# Nanobody substitutions against a Polyphaga lipocalin-family protein

The target was a lipocalin/cytosolic fatty-acid binding domain-containing protein from Polyphaga.

Target sequence: MALTYKSPISLGIFLVLVHTCAPSGFGKCPRHDYIQNFSLERFAGHWYEIERTFYLMELTVSCTTLDLIDNNKGQLEVTVTTLSRWSGNLRVSEGIASSSRKDPSLFLYRVNTILPQTLAKYLPGAGFYQVLDTDYDRFAILWSCSNFGVIYTDLVWIFARGKEIDAQLRAKIYEFLKTKGIDSERLVLPKNNNCTDEY

Starting nanobody, numbered sequentially: QVKLQESGGGLVQPGESLTLSCAVSVRLRDLYKVGWYRQAPGKQREMVASIRRSGTIKYLDSVKGRFTVSRDNTKNTVKLQMNSLKPEDTAIYYCNAKRVEYFKLEDYWGQGTQVTVSS

Modelled complex:
Amino acid sequence: MALTYKSPISLGIFLVLVHTCAPSGFGKCPRHDYIQNFSLERFAGHWYEIERTFYLMELTVSCTTLDLIDNNKGQLEVTVTTLSRWSGNLRVSEGIASSSRKDPSLFLYRVNTILPQTLAKYLPGAGFYQVLDTDYDRFAILWSCSNFGVIYTDLVWIFARGKEIDAQLRAKIYEFLKTKGIDSERLVLPKNNNCTDEY
Amino acid sequence: QVKLQESGGGLVQPGESLTLSCAVSVRLRDLYKVGWYRQAPGKQREMVASIRRSGTIKYLDSVKGRFTVSRDNTKNTVKLQMNSLKPEDTAIYYCNAKRVEYFKLEDYWGQGTQVTVSS
Repeated sequence: MALTYKSPISLGIFLVLVHTCAPSGFGKCPRHDYIQNFSLERFAGHWYEIERTFYLMELTVSCTTLDLIDNNKGQLEVTVTTLSRWSGNLRVSEGIASSSRKDPSLFLYRVNTILPQTLAKYLPGAGFYQVLDTDYDRFAILWSCSNFGVIYTDLVWIFARGKEIDAQLRAKIYEFLKTKGIDSERLVLPKNNNCTDEY
Repeated sequence: QVKLQESGGGLVQPGESLTLSCAVSVRLRDLYKVGWYRQAPGKQREMVASIRRSGTIKYLDSVKGRFTVSRDNTKNTVKLQMNSLKPEDTAIYYCNAKRVEYFKLEDYWGQGTQVTVSS
């Protein structure tokens, strides 16, 4: 009788990872239309996270913001701030979002690190991000998609220039997502209690 | 290490103006956020105005339209123009800067300058 060495632990870890990284669909990542004449300059500035697709890290973070600087080299210098719900401490991450020449609303994001760029592209948070829609002054919809063989997973964020959006704008954003085949029921409201402008 | 030195405080009459200035020992573009806080006697320190590295500006609601914050990246100075001053604006005004330390924001404070608006 052969016992499966470490199988209970490996199977448990595998099942947890599968459940927390559920696929968004079968096949490859969909392609979405790019924004005509996307302006890095107008997109720059400060954004507040309003909603995002569920992920386990939402349980530990709140009050997420982006601070974007157009460096006039086809790139945005990105500062991400988030509040740890457990410790109450602000965490900060920096990176570079390089705009695609063919589609300026498509970005390759790299987290600032001492690793060579050939390895840095595999770090968490790195990868391709697309702005699906924005009016620059109120809202932005960010999308990221990853292929895993015959399935794909995607993440969606709604950002705003203020800490809140009104119900009419929210409804229009949800209708836009529907036209892209993105189920807005996947979005959750982060628990943004007592977020200040100090960050 | 970031060093901040405020100047320009003083005693004024209601309706008058003051300009506060903050000299910063490093390039302002190396700071995530710069701005002004104030603390009145018996009250908690509150943010008055700030400028993020990206250029986004925020004001305390009670000073919007009366106060203007600006920065001069060449001179490494941050200024607060305070117009239409009221007795409620009486406080010690502090210059503040926040610098990114890879995973954290570090705060740096000036010594403060007194602004008194007579009642």

All structures and binding effects described here were predicted by computer, and none was measured.

## CDR2 and CDR3

The first variant paired T56->H in CDR2 with K104->E in CDR3. T56 lay against target H46 and hydrogen-bonded to its backbone, while K104 only grazed target L90 and V92. Predicted affinity rose, and this became the parent sequence. H56 still rested on target H46, and E104 formed a salt bridge with target R91. The pose also shifted, giving binder Y32 a hydrogen bond to target T81 and binder R52 a salt bridge with target D67. An acid plausibly suited R91 better than a lysine did, but the gain could not be assigned to either substitution alone.

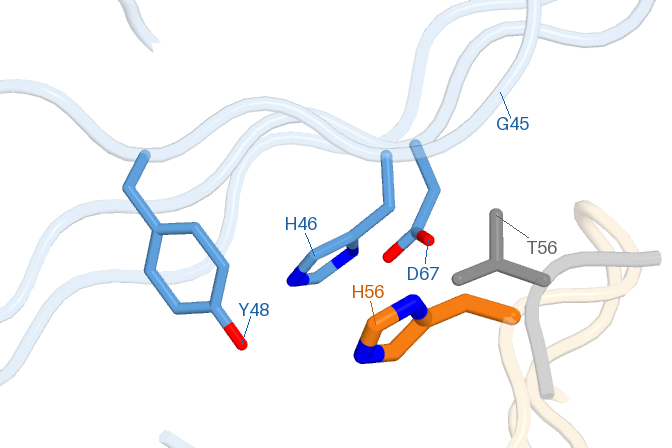
T56->H near target G45, H46, Y48 and D67, with the old side chain gray, the new one orange and target residues blue. Throughout, dashed lines are the polar contacts of just the one model drawn; the text follows the consensus of the predictions, so the two can differ.

Next, E104->L replaced the glutamate that paired with target R91. Computed binding went down. Leucine merely brushed target L90 and R91, suggesting that the charge pair was worth more than a nonpolar side chain here.

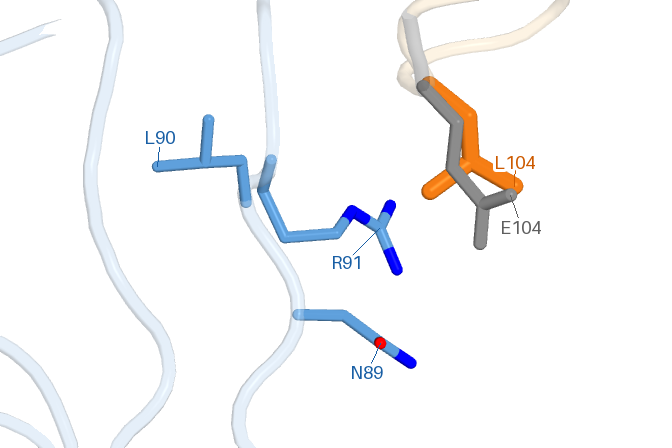
E104->L beside target N89, L90 and R91.

L105->F enlarged the neighboring residue, which sat against target V92 and E198. This variant came out behind in the prediction. The ring reached target T81, L90 and V92, but binder Y32 lost its packing on T81 and V92. The phenylalanine may have competed with Y32 for that surface.

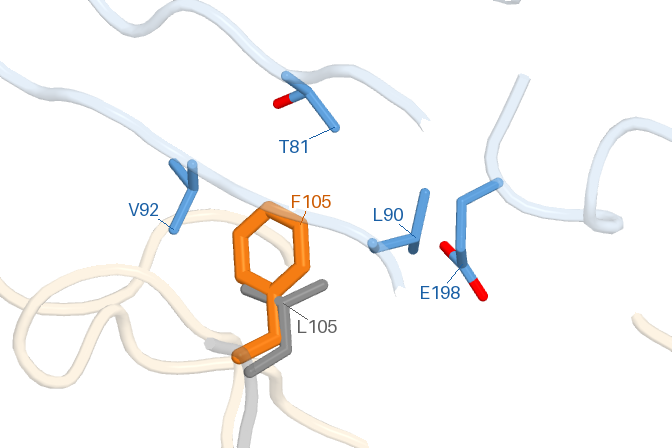
L105->F among target T81, L90, V92 and E198.

## The target's tail and the D67 strand

Binder K58, in CDR2, hydrogen-bonded to the backbone of D197 and Y199 in the target's C-terminal tail, though it also lay near the like-charged target K163. With K58->T, predicted affinity was lower. Threonine simply rested against D197, and although binder K33 and Y37 gained bonds to the tail's backbone, Y32 lost packing. Lysine's reach to the tail apparently outweighed any repulsion from K163.

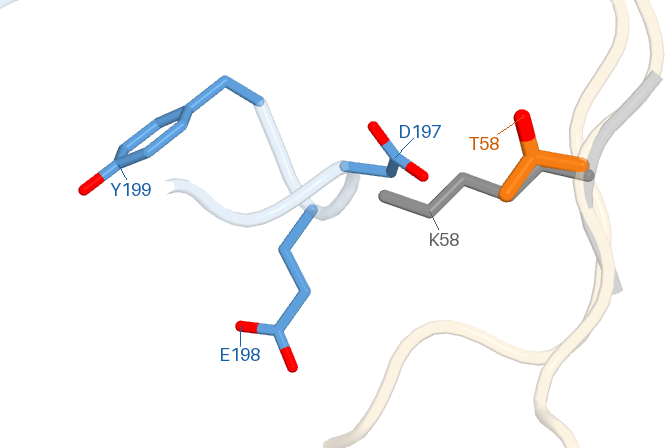
K58->T next to target D197, E198 and Y199.

Y32->Q in CDR1 and R52->K in CDR2 were tried together. Y32 covered target T79, T81 and V92 and hydrogen-bonded to T81, while R52 bridged target D67 and the backbone of target E198. Predicted affinity fell. K52 kept both polar links, but Q32 touched only T79, and binder R53 switched its salt bridge from target E94 to E77. Losing the aromatic ring was a plausible cause, though neither substitution was tested alone.

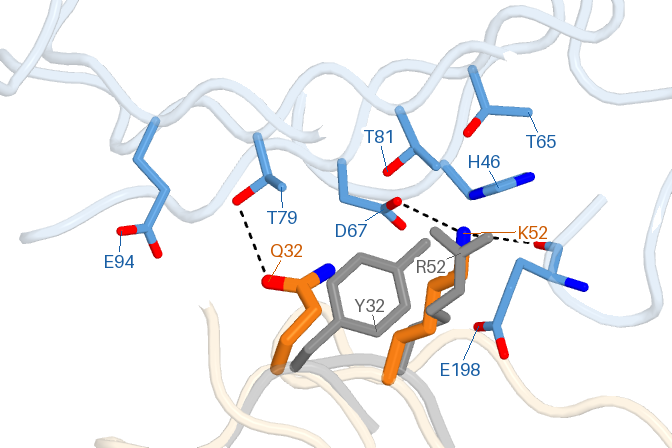
Y32->Q and R52->K with target H46, T65, D67, T79, T81, E94 and E198.

R52->L put a nonpolar side chain in place of the arginine linking target D67 and E198. Computed binding dropped. Leucine lay against target H46 and D67 but could make neither the salt bridge nor the hydrogen bond, probably a poor trade beside an acidic residue.

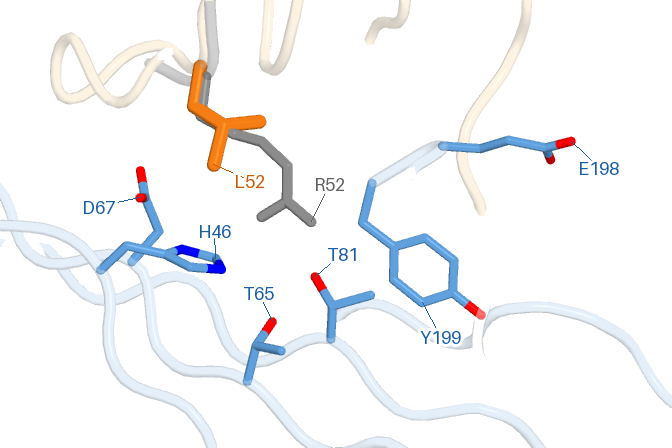
R52->L with target H46, T65, D67, T81, E198 and Y199.

## The tip of CDR2

Binder S54 nestled against target G45 and D67 and hydrogen-bonded to D67. After S54->K, predicted affinity fell sharply. No reliable bound arrangement emerged, so the lysine's contacts were unknown. A long side chain may simply not have fitted, even with an acid nearby.

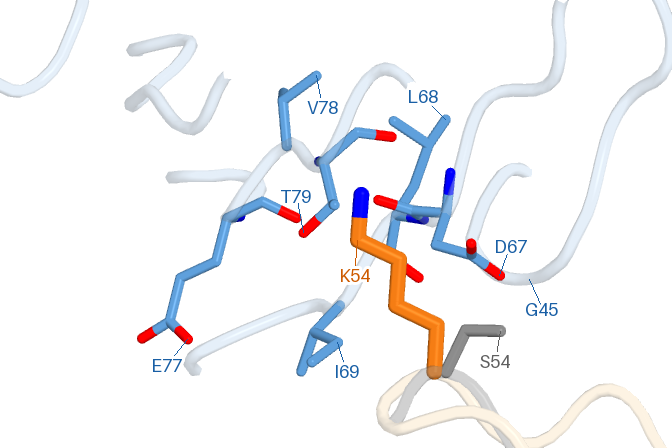
S54->K laid onto the parent's pose, with target G45, D67, L68, I69, E77, V78 and T79.

R53->D reversed the charge of a residue that touched target I69, hydrogen-bonded to target T79 and formed a salt bridge with target E94. Predicted affinity was about the same, and the parent sequence was retained. Aspartate kept the I69 and T79 contacts, but lost the salt bridge and sat near the like-charged target D67. Charge seemed to matter little at this position.

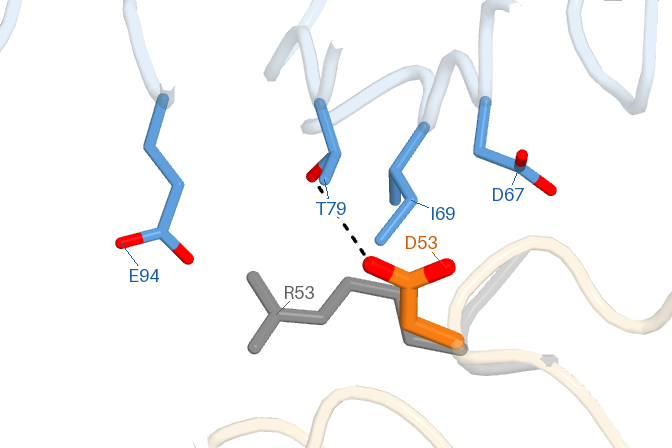
R53->D with target D67, I69, T79 and E94.

Another variant combined S54->H, at the serine against target G45 and D67, with E104->Q, at the partner of target R91. It came out behind in the prediction. H54 kept a hydrogen bond to D67 and also touched target H46, while binder H56 lost its contact with H46. The neutral Q104 only skimmed target L90, R91 and V92. Crowding in CDR2, the missing salt bridge or both could have been responsible.

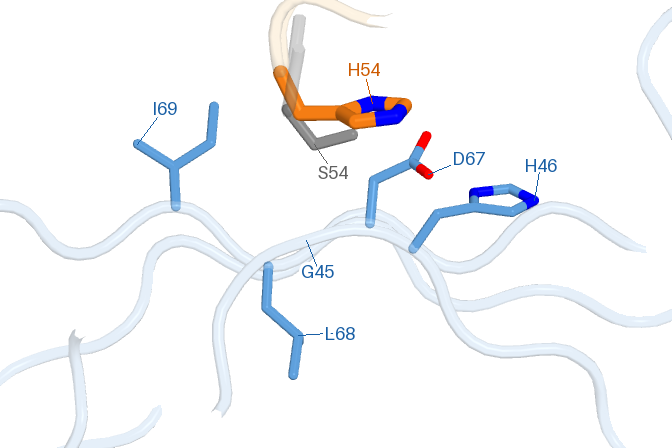
S54->H with target G45, H46, D67, L68 and I69.

R53->K exchanged one base for another at the position facing target I69, T79 and E94. Computed binding held roughly steady, and the substitution was not carried forward. Lysine kept the I69 contact and the E94 salt bridge without bonding to T79. Between them, the lysine and aspartate variants suggested that neither polar link was essential by itself.

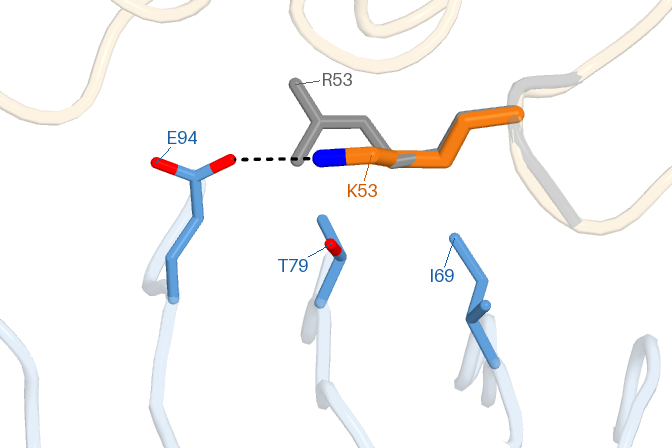
R53->K with target I69, T79 and E94.

S54->A removed the hydroxyl from the serine that hydrogen-bonded to target D67. Predicted affinity barely moved, so the parent kept its serine. Alanine still fitted against target G45 and D67 without that bond, implying that small size mattered more than polarity.

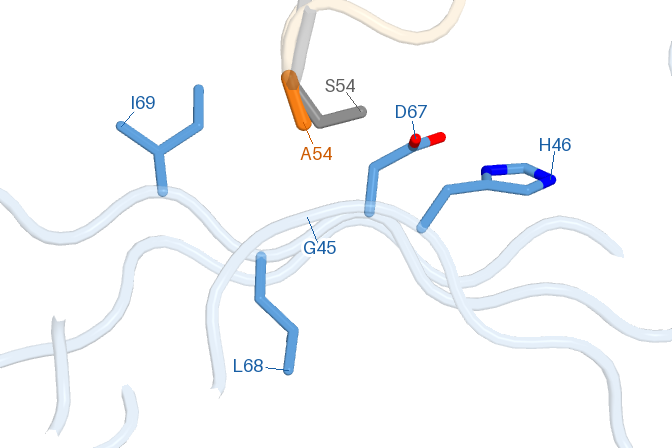
S54->A with target G45, H46, D67, L68 and I69.

## CDR3 along the V92 strand

L105->T shortened the leucine lying against target V92 and E198. Predicted affinity was lower. Threonine reached only V92, and binder R52 lost its packing on target D67. Since phenylalanine had also lost ground, a medium-sized hydrophobic residue looked like the best fit.

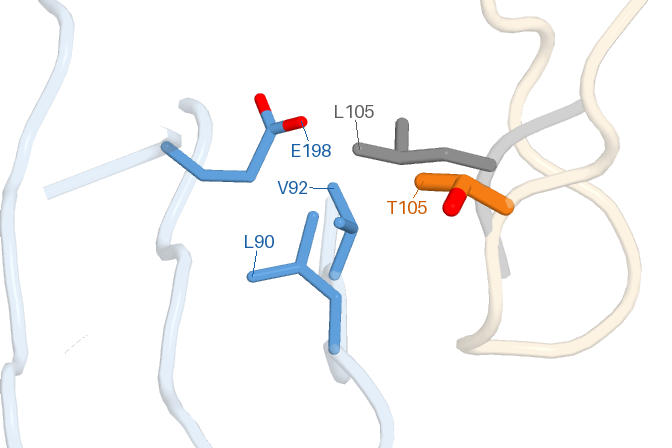
L105->T with target L90, V92 and E198.

F103->G removed the side chain of a residue whose backbone hydrogen-bonded to that of target V92. The variant came out ahead in the prediction and became the parent sequence. Glycine preserved the backbone bond, and the other contacts were unchanged, so they did not explain the gain. Added flexibility may have let the loop lie more comfortably along the strand.

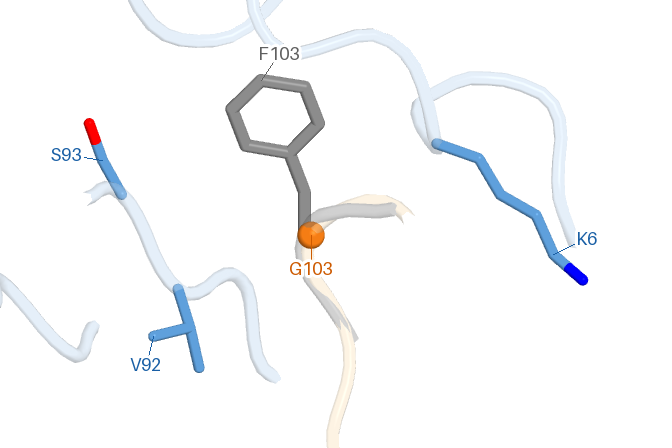
F103->G with target K6, V92 and S93.

## Around target E198, D67 and R91

In CDR1, K33->S replaced a lysine that formed a salt bridge with target E198. Computed binding went up, and the substitution joined the parent sequence. Serine hardly reached E198, and binder L105 also lost contact with it, but binder K58 now lay against target Y199 and binder E104 against target R91. With binder K98 paired to E198, K33 may have been redundant, and a smaller residue perhaps let the tail settle.

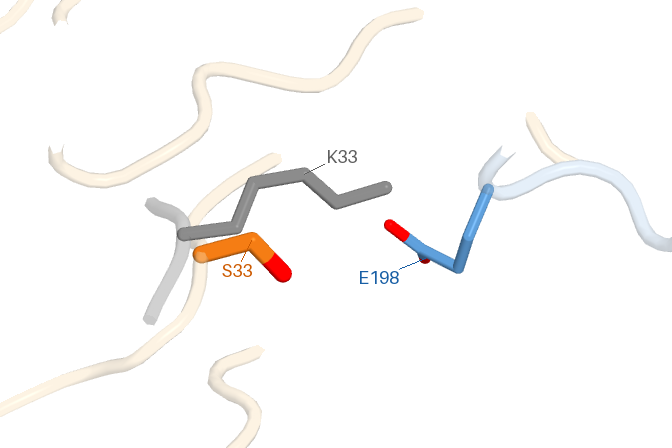
K33->S beside target E198.

S54->P was then combined with E104->S. S54 had its hydrogen bond to target D67, and E104 its packing and salt bridge with target R91. Predicted affinity was far lower. Proline touched target G45, D67 and I69 without the hydrogen bond, while S104 made only a hydrogen bond to R91. Alanine had managed without the D67 bond, so proline's rigid backbone and the lost charge pair were likelier causes, though their shares could not be separated.

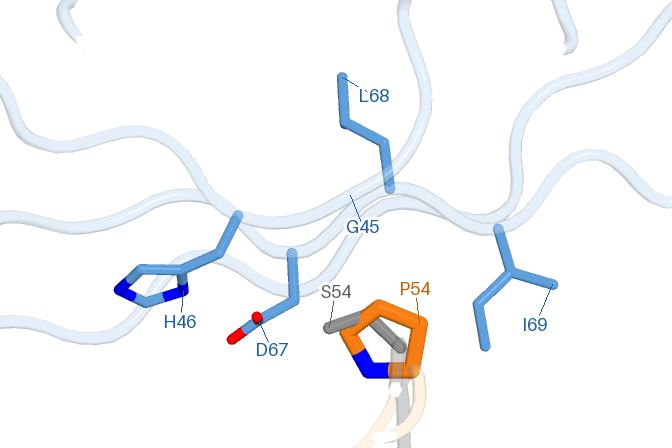
S54->P with target G45, H46, D67, L68 and I69.

## What this target wants

The best design carried K33->S, T56->H, F103->G and K104->E. Its predicted affinity was far higher than that of the starting nanobody, and its interface was modelled with confidence.

Best sequence: QVKLQESGGGLVQPGESLTLSCAVSVRLRDLYSVGWYRQAPGKQREMVASIRRSGHIKYLDSVKGRFTVSRDNTKNTVKLQMNSLKPEDTAIYYCNAKRVEYGELEDYWGQGTQVTVSS

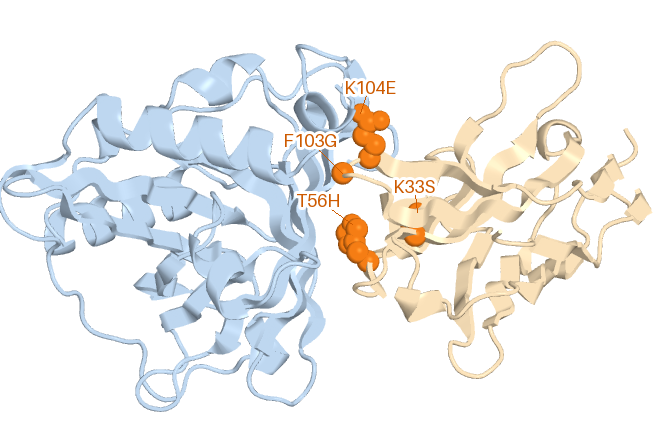
The whole complex, with the target pale blue, the nanobody pale orange and side chains that differ from the start as orange spheres.

The predictions favored two charge pairs: binder E104 with target R91, and binder R52 with target D67. Leucine lost ground at either position. Around target V92, they favored leucine at binder position 105 over phenylalanine or threonine, and glycine at 103, where the backbone made the bond. Binder Y32 covered target T79, T81 and V92, and H56 rested on target H46, although neither was tested alone.

At the target's acidic tail, the predictions preferred lysine at binder position 58 but a small serine at 33, so not every salt bridge was worth keeping. Binder position 54 did best with serine or alanine, and bulky residues or proline there appeared only in variants with lower predicted affinity. Position 53 was the most forgiving, accepting arginine, lysine or aspartate with little computed change.